The target is a Microbacteriaceae protein annotated as containing a microcin J25-processing protein McjB C-terminal domain, and the sequence used here may be just one domain of it. The binder is a 79-residue minibinder.

Target sequence: MNFDDVRATVDDVIEAMFKTHPYEHLFVRDGWPAASCESVAVAVAAVLEDRDLGQWTMVTAGRPGEANGHAWLELRDDDGTVLFSIDYTLYQFPELSSGPFVGEGCTPAVYEFTDVRSEGSVWEWDWLGDETQPSRRLIRAVRAQLAEAEDEN

Starting binder sequence: SILEKFLKSLKQLIELMKKIVEFVKEEEGGELSEEAEEYLKNLAKMEVKKLIKNFGITDPDMVEVIINAFMNVVEALMQ

Modelled complex:
Amino acid sequence: MNFDDVRATVDDVIEAMFKTHPYEHLFVRDGWPAASCESVAVAVAAVLEDRDLGQWTMVTAGRPGEANGHAWLELRDDDGTVLFSIDYTLYQFPELSSGPFVGEGCTPAVYEFTDVRSEGSVWEWDWLGDETQPSRRLIRAVRAQLAEAEDEN
Amino acid sequence: SILEKFLKSLKQLIELMKKIVEFVKEEEGGELSEEAEEYLKNLAKMEVKKLIKNFGITDPDMVEVIINAFMNVVEALMQ
């Protein structure tokens, strides 16, 4: 696995998300990166698969007694060891980080968001839904944006 | 209590939706397109359903009442 290609793909997806029309993504000027963690996870995972850069586990989890949670991606080996994590919106929690986490091992979020709500393929995530749902629309918009960029050379 | 925490979280979600609606309105010149309205309704409905599930609320009648009340608030924000 070439993690430089993973990092480049994450950057490409984030750039593409900012280029889509506002109704195709979940973040706002004063709200970014809050409320965007799930959108980033699904869009990044989809494009990583498009580029044959592995199948990533989407983890959603919360802190006890809090409805708002957090979501991130993990690449795991066959033993379940986390090899690499993509937690681009981690810094919405400034007590945890001043910036994104895109690197080897676990995101710092694992030590705070201990109440795992789901983990698995983004294609099996309960809230991905059908083609009318925001996450599906976002994936299509990001893919279209990246295809246009590649065609333009 | 659980009820108090749920109501607090619901109020926070309403405040977030207000910011998102205002942002999208500004990007569209002050008025939401039909497409933007449909997107925001779908987003809002998804988020309140997640909140309900995260608090373990399973009574179908209560779920329906909460969703309908929340969506009425969201639609008012869009006016």

The site on the target includes a stretch from Pro22 to Arg29, with Tyr23 and Leu26, and another from Trp125 to Arg137, with Asp126, Trp127 and Pro134. Glu38 and the loop around Ala67 also belong to it. The binder meets this surface with its first two helices.

All structures and binding effects described here are model predictions, not experimental findings. Each mutant is compared with the parent sequence, meaning the best design up to that point, and swaps are always in the binder.

The first mutant combines Glu35→Phe and Leu51→Met in helix 2. Glu35 hydrogen-bonds to target Tyr23 and forms a salt bridge with target Arg137, but sits near the like charge of target Glu24. Leu51 only grazes target Ala67. The calculation has no real preference, and the parent sequence stays. Phe35 lies against the same tyrosine and arginine, so ring packing may make up for the lost polar bonds. Met51 makes no lasting contact.

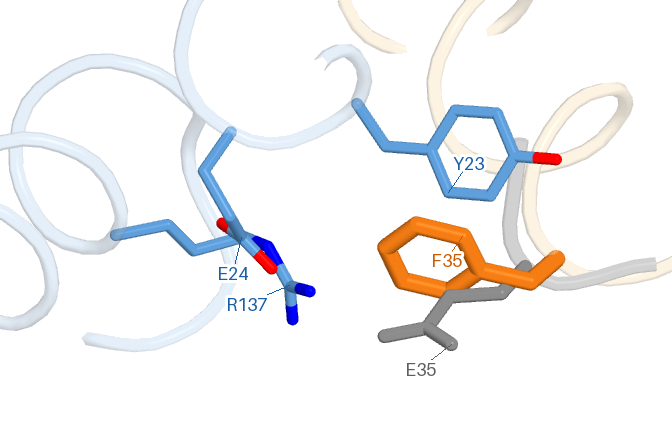
Glu35→Phe beside target Tyr23, Glu24 and Arg137, with the old side chain in gray, the new one in orange and target residues in blue. Here and below, any dashes link polar atoms that lie close in one sampled model; the text follows the consensus of the predictions, so the two can differ.

Next come Glu28→Met and Lys50→Leu. Glu28, in helix 1, rests on target His21, while Lys50, in helix 2, pairs with target Glu38 and lies against target Trp125 and Trp127. This mutant is predicted to bind worse and is dropped. The model cannot place it reliably, so its contacts are unknown. Leucine cannot form a salt bridge, which is one possible cause.

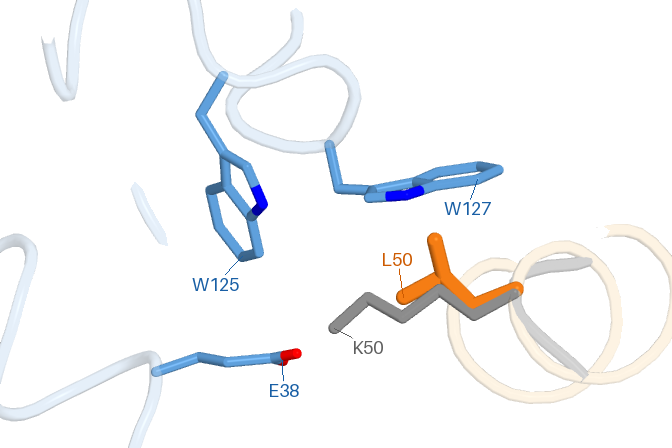
Lys50→Leu, laid onto the parent's pose, with target Glu38, Trp125 and Trp127.

Lys49→Leu and Lys50→Asp replace two neighboring lysines that both touch target Trp127. The calculation disfavors the pair, and again no dependable pose emerges. In the parent's arrangement, Asp50 would bring a negative charge toward target Glu38. Both mutants lacking Lys50 fare worse, which points to that lysine, although neither changes it alone.

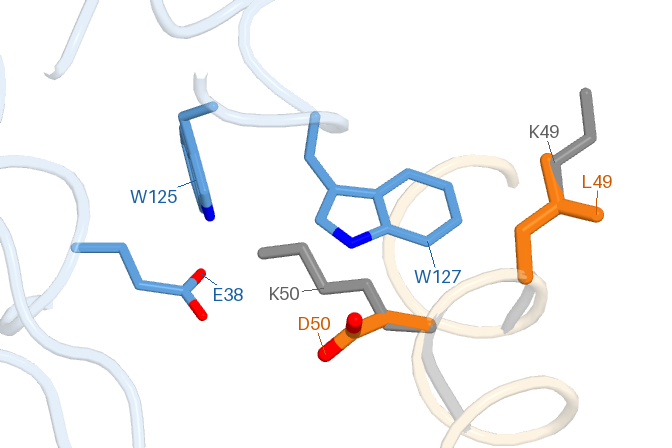
Lys50→Asp and Lys49→Leu, laid onto the parent's pose, with target Glu38, Trp125 and Trp127.

Lys19→Asn alters a helix 1 residue with no regular contact with the target. Predicted binding is essentially unchanged, and the swap is not kept. Asn19 just brushes target Arg29 and Asp30, suggesting a position at the fringe of the interface.

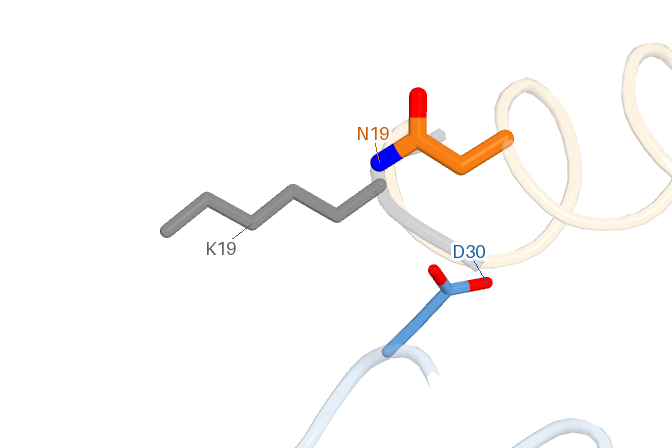
Lys19→Asn near target Asp30.

Glu34→Asp and Asn42→Ala are both in helix 2. Glu34 makes no lasting target contact, and Asn42 skims target Thr132 and Gln133. The mutant comes out about level with the parent sequence, which is retained. Asp34 also stays clear of the target and Ala42 only grazes target Gln133 and Pro134, so little seems to be gained or given up.

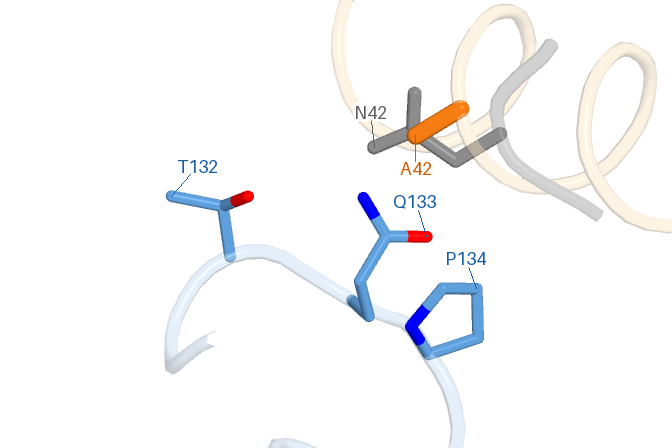
Asn42→Ala with target Thr132, Gln133 and Pro134.

Leu16→Arg, at a helix 1 position with no consistent target contact, is paired with Asn42→Leu. This mutant is favored by the calculation and becomes the parent sequence. Arg16 reaches target Phe27 and Ala35, Leu42 settles on target Pro134, and binder Tyr39 adds a contact with target Arg137. Arginine's length and leucine's nonpolar fit to a proline ring could each help, and the credit cannot be divided.

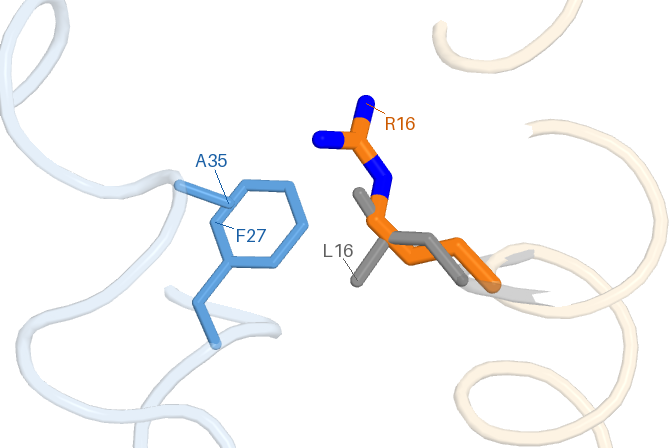
Leu16→Arg with target Phe27 and Ala35.

Leu40→Ile and Leu42→Tyr change helix 2 leucines that lie against target Leu26 and Pro134, respectively. Binding is predicted to be worse, so both leucines stay. With no trustworthy pose, contacts cannot explain the result. Tyrosine may be too bulky, or isoleucine, which branches close to the backbone, may fit less well.

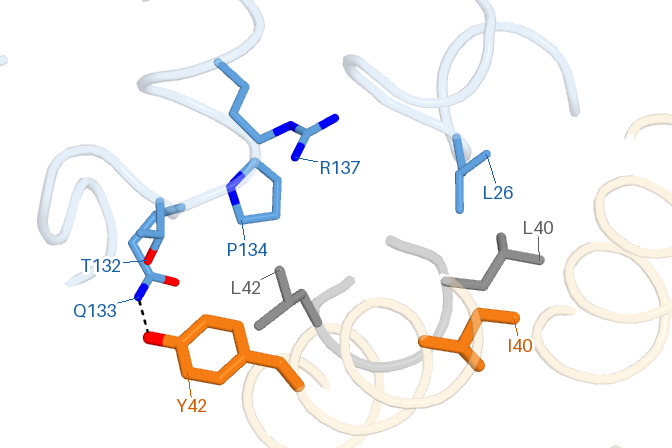
Leu42→Tyr and Leu40→Ile with target Leu26, Thr132, Gln133, Pro134 and Arg137.

Glu35→Asp and Lys53→Arg both preserve charge. In the current parent, Glu35 simply rests on target Tyr23, while Lys53, further along helix 2, forms a salt bridge with target Asp126 and touches target Trp127. The mutant is predicted to bind better, and both swaps carry forward. Asp35 hydrogen-bonds to target Tyr23 and pairs with target Arg137. Arg53 keeps the lysine's interactions and also packs against the aspartate. The shorter acid may be better positioned, and arginine's broad, flat tip may suit an acid beside an aromatic ring, but neither swap is tested alone.

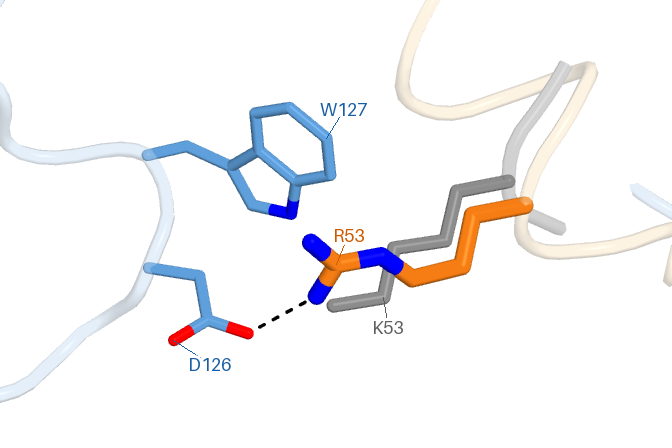
Lys53→Arg with target Asp126 and Trp127.

Leu42→Arg and Met46→Ala replace the helix 2 residues covering target Pro134 and Trp127, respectively. The calculation strongly disfavors this mutant, and it is discarded. Arg42 turns to hydrogen-bond with target Thr132, Ala46 scarcely reaches the tryptophan, and binder Asp35 loses its hydrogen bond and salt bridge. The new polar bond apparently cannot repay these losses, including the nonpolar packing.

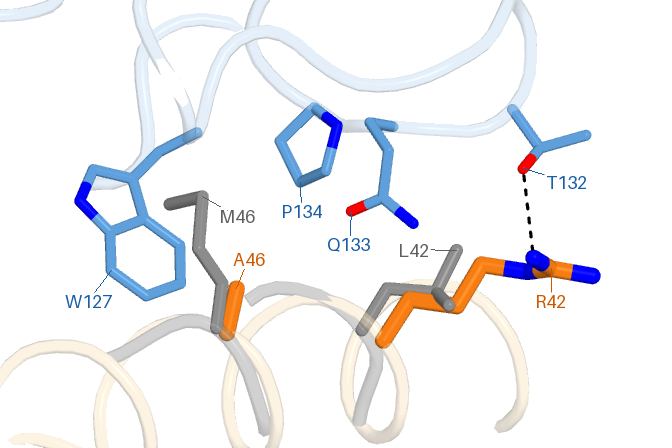
Leu42→Arg and Met46→Ala with target Trp127, Thr132, Gln133 and Pro134.

Phe23→Glu puts an acid in helix 1 where a ring lies against target Pro22 and Arg29. The prediction hardly moves, and the parent sequence stands. Glu23 gives up that packing and sits near the like charge of target Asp30. The contacts do not explain why this costs so little, but the ring appears dispensable in this parent.

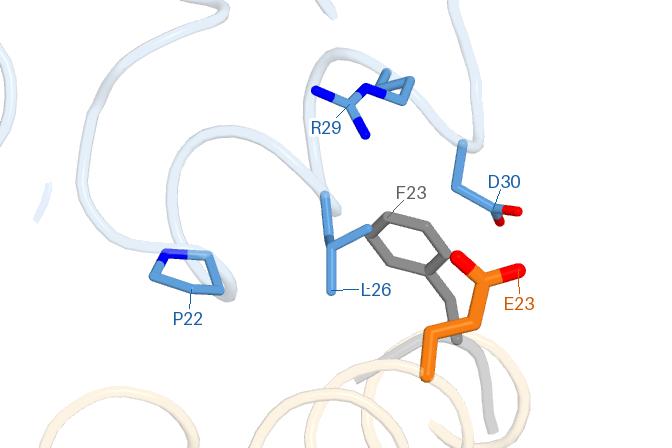
Phe23→Glu with target Pro22, Leu26, Arg29 and Asp30.

Arg53→Leu changes the residue that engages both target Asp126 and Trp127. This mutant is predicted to bind far worse, and the arginine is kept. Leu53 forms no salt bridge and hardly meets the tryptophan. As a lone swap, it shows that position 53 matters in the model, probably for both charge and reach.

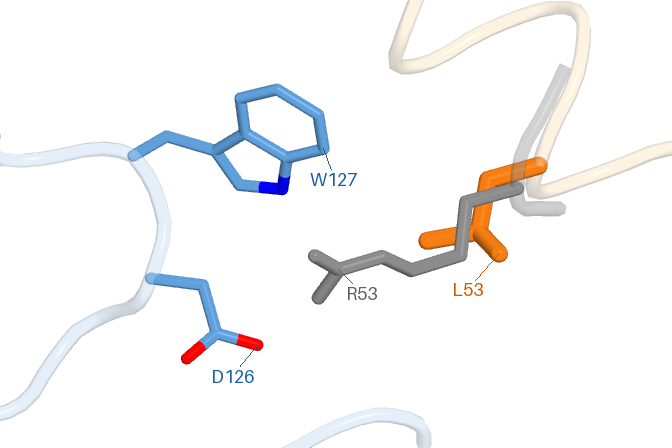
Arg53→Leu with target Asp126 and Trp127.

Tyr39→Ala trims a large helix 2 residue that hydrogen-bonds to the backbone of target Tyr23 and touches target Tyr23, Glu24, Pro134 and Arg137. The calculation favors this swap by a wide margin, making it the new parent sequence. Ala39 touches only the target tyrosine, but other binder residues gain contacts: Val24 with target Pro22, Leu40 with target Tyr23, and Leu43 with target His25. The bulky ring may have been keeping the surfaces from settling together. A side chain with many contacts is not necessarily a helpful one.

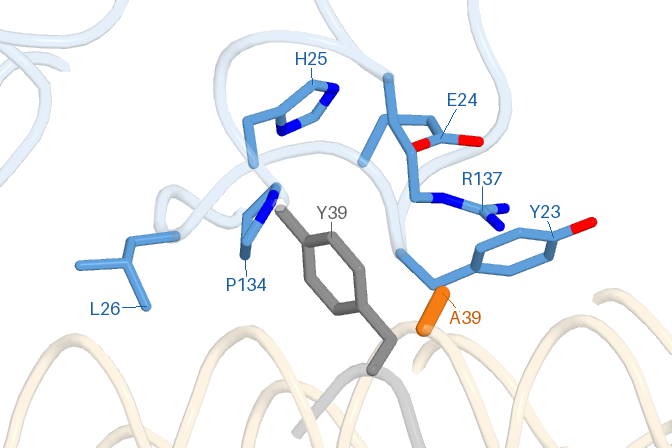
Tyr39→Ala with target Tyr23, Glu24, His25, Leu26, Pro134 and Arg137.

Glu27→Tyr is at a helix 1 position that has no persistent target contact in this parent. The swap is disfavored and left behind. Tyr27 packs against target His21 and Pro22, and binder Glu28 gains a hydrogen bond to that histidine, but binder Asp35 loses its hold on target Tyr23. New contacts at the edge may be pulling the binder out of a better fit.

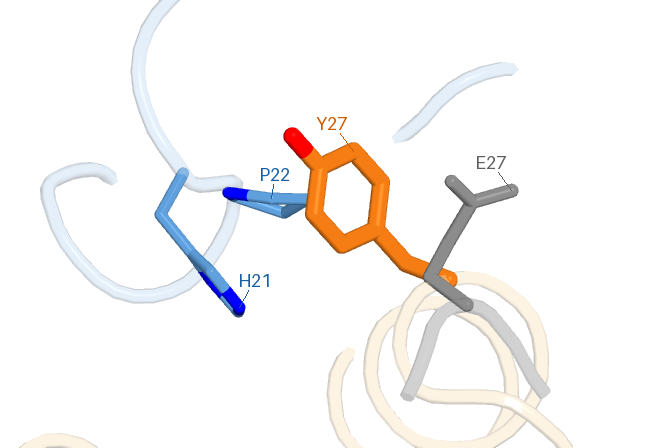
Glu27→Tyr with target His21 and Pro22.

Phe23→Glu now appears together with Leu43→Ile. Phe23 still touches target Pro22 and Arg29, and Leu43, in helix 2, nestles among target His25, Leu26 and Pro134. Predicted binding is worse, so the parent sequence is unchanged. Binder Glu23 and Glu27 both form salt bridges with target Arg29, and Ile43 keeps the leucine's partners, so the contacts offer no clear explanation. The earlier tolerance of Glu23 casts suspicion on isoleucine's shape, though that test used a different parent.

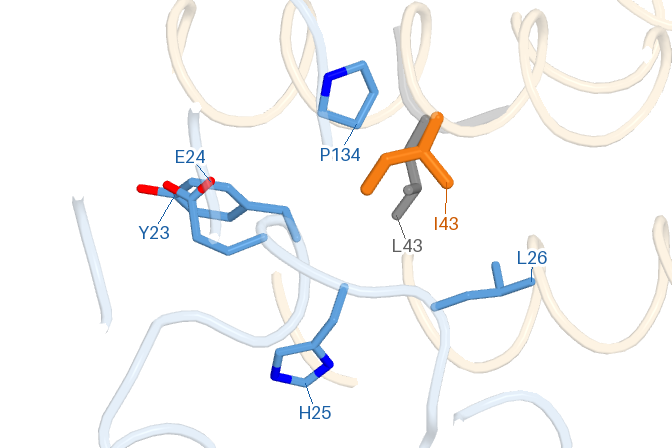
Leu43→Ile with target Tyr23, Glu24, His25, Leu26 and Pro134.

Ala39→Leu and Leu43→Tyr enlarge the residue facing target Tyr23 and the one a turn away, among target His25, Leu26 and Pro134. The calculation disfavors the combination, and neither swap is adopted. Leu39 extends to target Pro134 and Arg137, as Tyr39 once did, while Tyr43 leaves the leucine's partners for target Phe27. Binder Val24 also loses target Pro22. Crowding is a likely cause, from either swap or both.

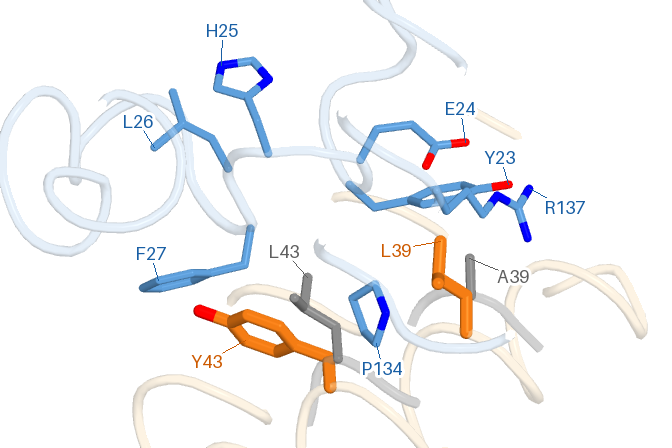
Ala39→Leu and Leu43→Tyr with target Tyr23, Glu24, His25, Leu26, Phe27, Pro134 and Arg137.

Phe23→Leu and Leu43→Asp revisit the binder residues lying on target Pro22 and Arg29 and on target His25, Leu26 and Pro134. This mutant is predicted to bind much worse and is set aside. Leu23 keeps the phenylalanine's partners. Asp43 gains a salt bridge with target Arg137 but loses the histidine, and binder Asp35 lets go of target Tyr23. Placing a charge against leucine and proline probably costs more than the salt bridge returns, though the swap at 23 may contribute.

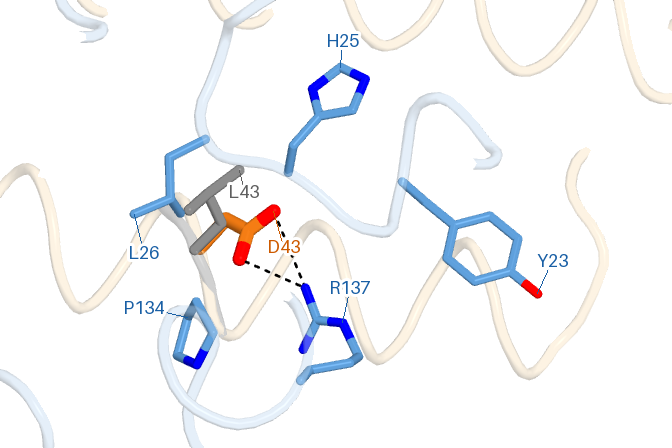
Leu43→Asp with target Tyr23, His25, Leu26, Pro134 and Arg137.

Ala36→Ile and Leu40→Val change helix 2 residues that both touch target Tyr23. The pair is heavily disfavored, and the parent sequence remains. Ile36 still meets the tyrosine, but Val40 nearly loses it, as well as binder Asp35 losing its hydrogen bond there. Binder Ile20 and Val24 come away from target Leu26 and Pro22, respectively. More bulk at 36 and less reach at 40 may spoil the fit around the ring, and both new residues are less suited to a helix.

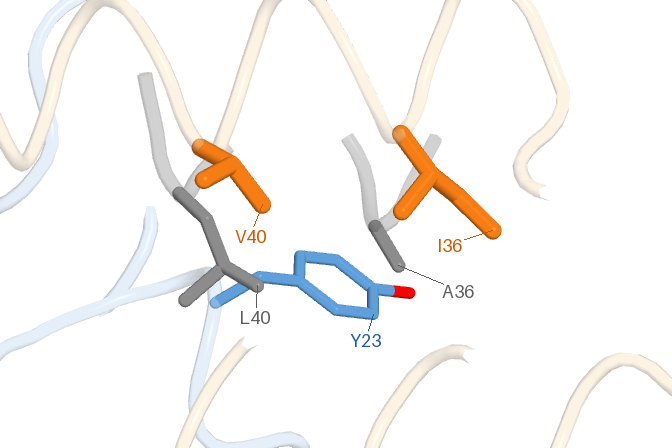
Ala36→Ile and Leu40→Val with target Tyr23.

Glu47→Trp and Asn54→Val lie further along helix 2. Glu47 touches target Leu26 and sits near the like charge of target Glu38, while Asn54 rests on target Ala67. The mutant is predicted to bind far worse and is not kept. Trp47 and Val54 retain the same packing partners and the like-charge pairing is gone, so the contacts leave the drop unexplained. Tryptophan's size or valine's poor fit in a helix could be responsible.

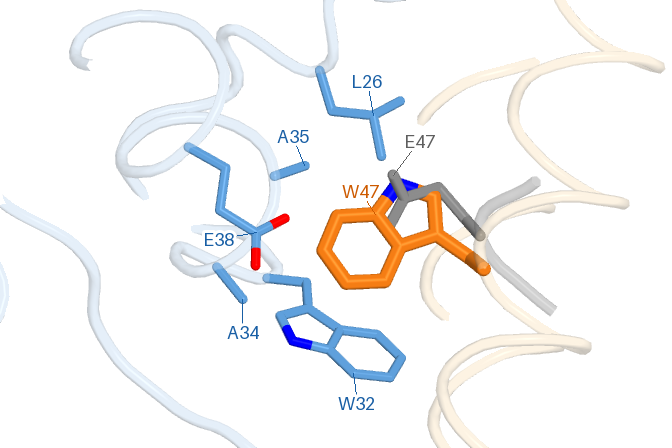
Glu47→Trp with target Leu26, Trp32, Ala34, Ala35 and Glu38.

Ala36→Met and Arg53→Ser alter the small residue against target Tyr23 and the arginine at target Asp126 and Trp127. The calculation strongly disfavors them, leaving the parent sequence in place. Met36 touches the tyrosine while binder Asp35 loses contact with it, and Ser53 touches the tryptophan but has no salt bridge. The lost charge pair fits the result with Leu53, and crowding at 36 may add to the cost.

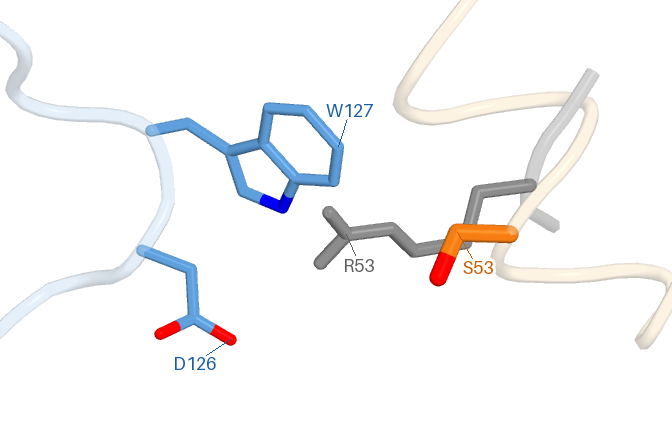
Arg53→Ser with target Asp126 and Trp127.

The best design overall carries Leu16→Arg, Glu35→Asp, Tyr39→Ala, Asn42→Leu and Lys53→Arg. It is predicted to bind far better than the starting sequence, and the model is confident in its interface.

Final binder sequence: SILEKFLKSLKQLIERMKKIVEFVKEEEGGELSEDAEEALKLLAKMEVKKLIRNFGITDPDMVEVIINAFMNVVEALMQ

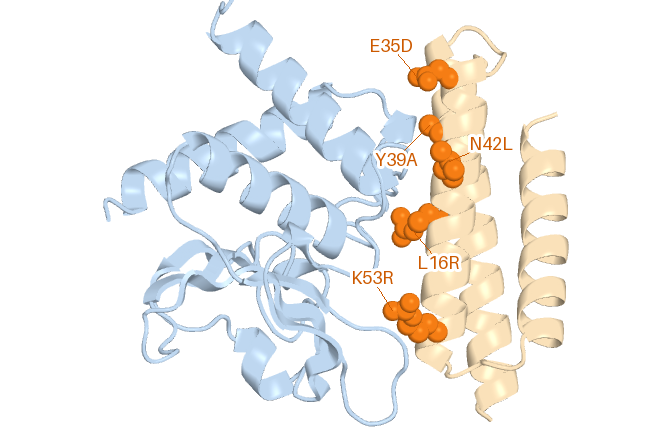
The whole final complex, with the target in pale blue, the binder in pale orange and side chains that differ from the start as orange spheres.

For this target, the predictions favor an interface carried mainly by helix 2. Around target Tyr23, they favor a small residue at binder position 39, the clearest single gain, within a set of Asp35, Ala36 and Leu40. Asp35 also pairs with target Arg137. Leucines at 42 and 43 cover target Pro134 and, in the case of 43, His25 and Leu26, while Met46 spans target Pro134 and Trp127. Further along, the predictions favor long, positive side chains: Lys50 for target Glu38, Trp125 and Trp127, and Arg53 for target Asp126 and Trp127. Helix 1 adds packing through Arg16, Ile20 and Val24, and appears more tolerant at 19 and 23.

The predictions argue against bulk at 39, a tyrosine at 27 and loss of the positive charge at 53. With less certainty, since these swaps come in pairs, they also argue against replacing Lys50, enlarging Ala36, shortening Leu40 or Met46, and putting charged or aromatic residues at 42 or 43. Throughout, an added contact or salt bridge is a poor trade when it disturbs the modelled fit around target Tyr23, Pro134 or Trp127.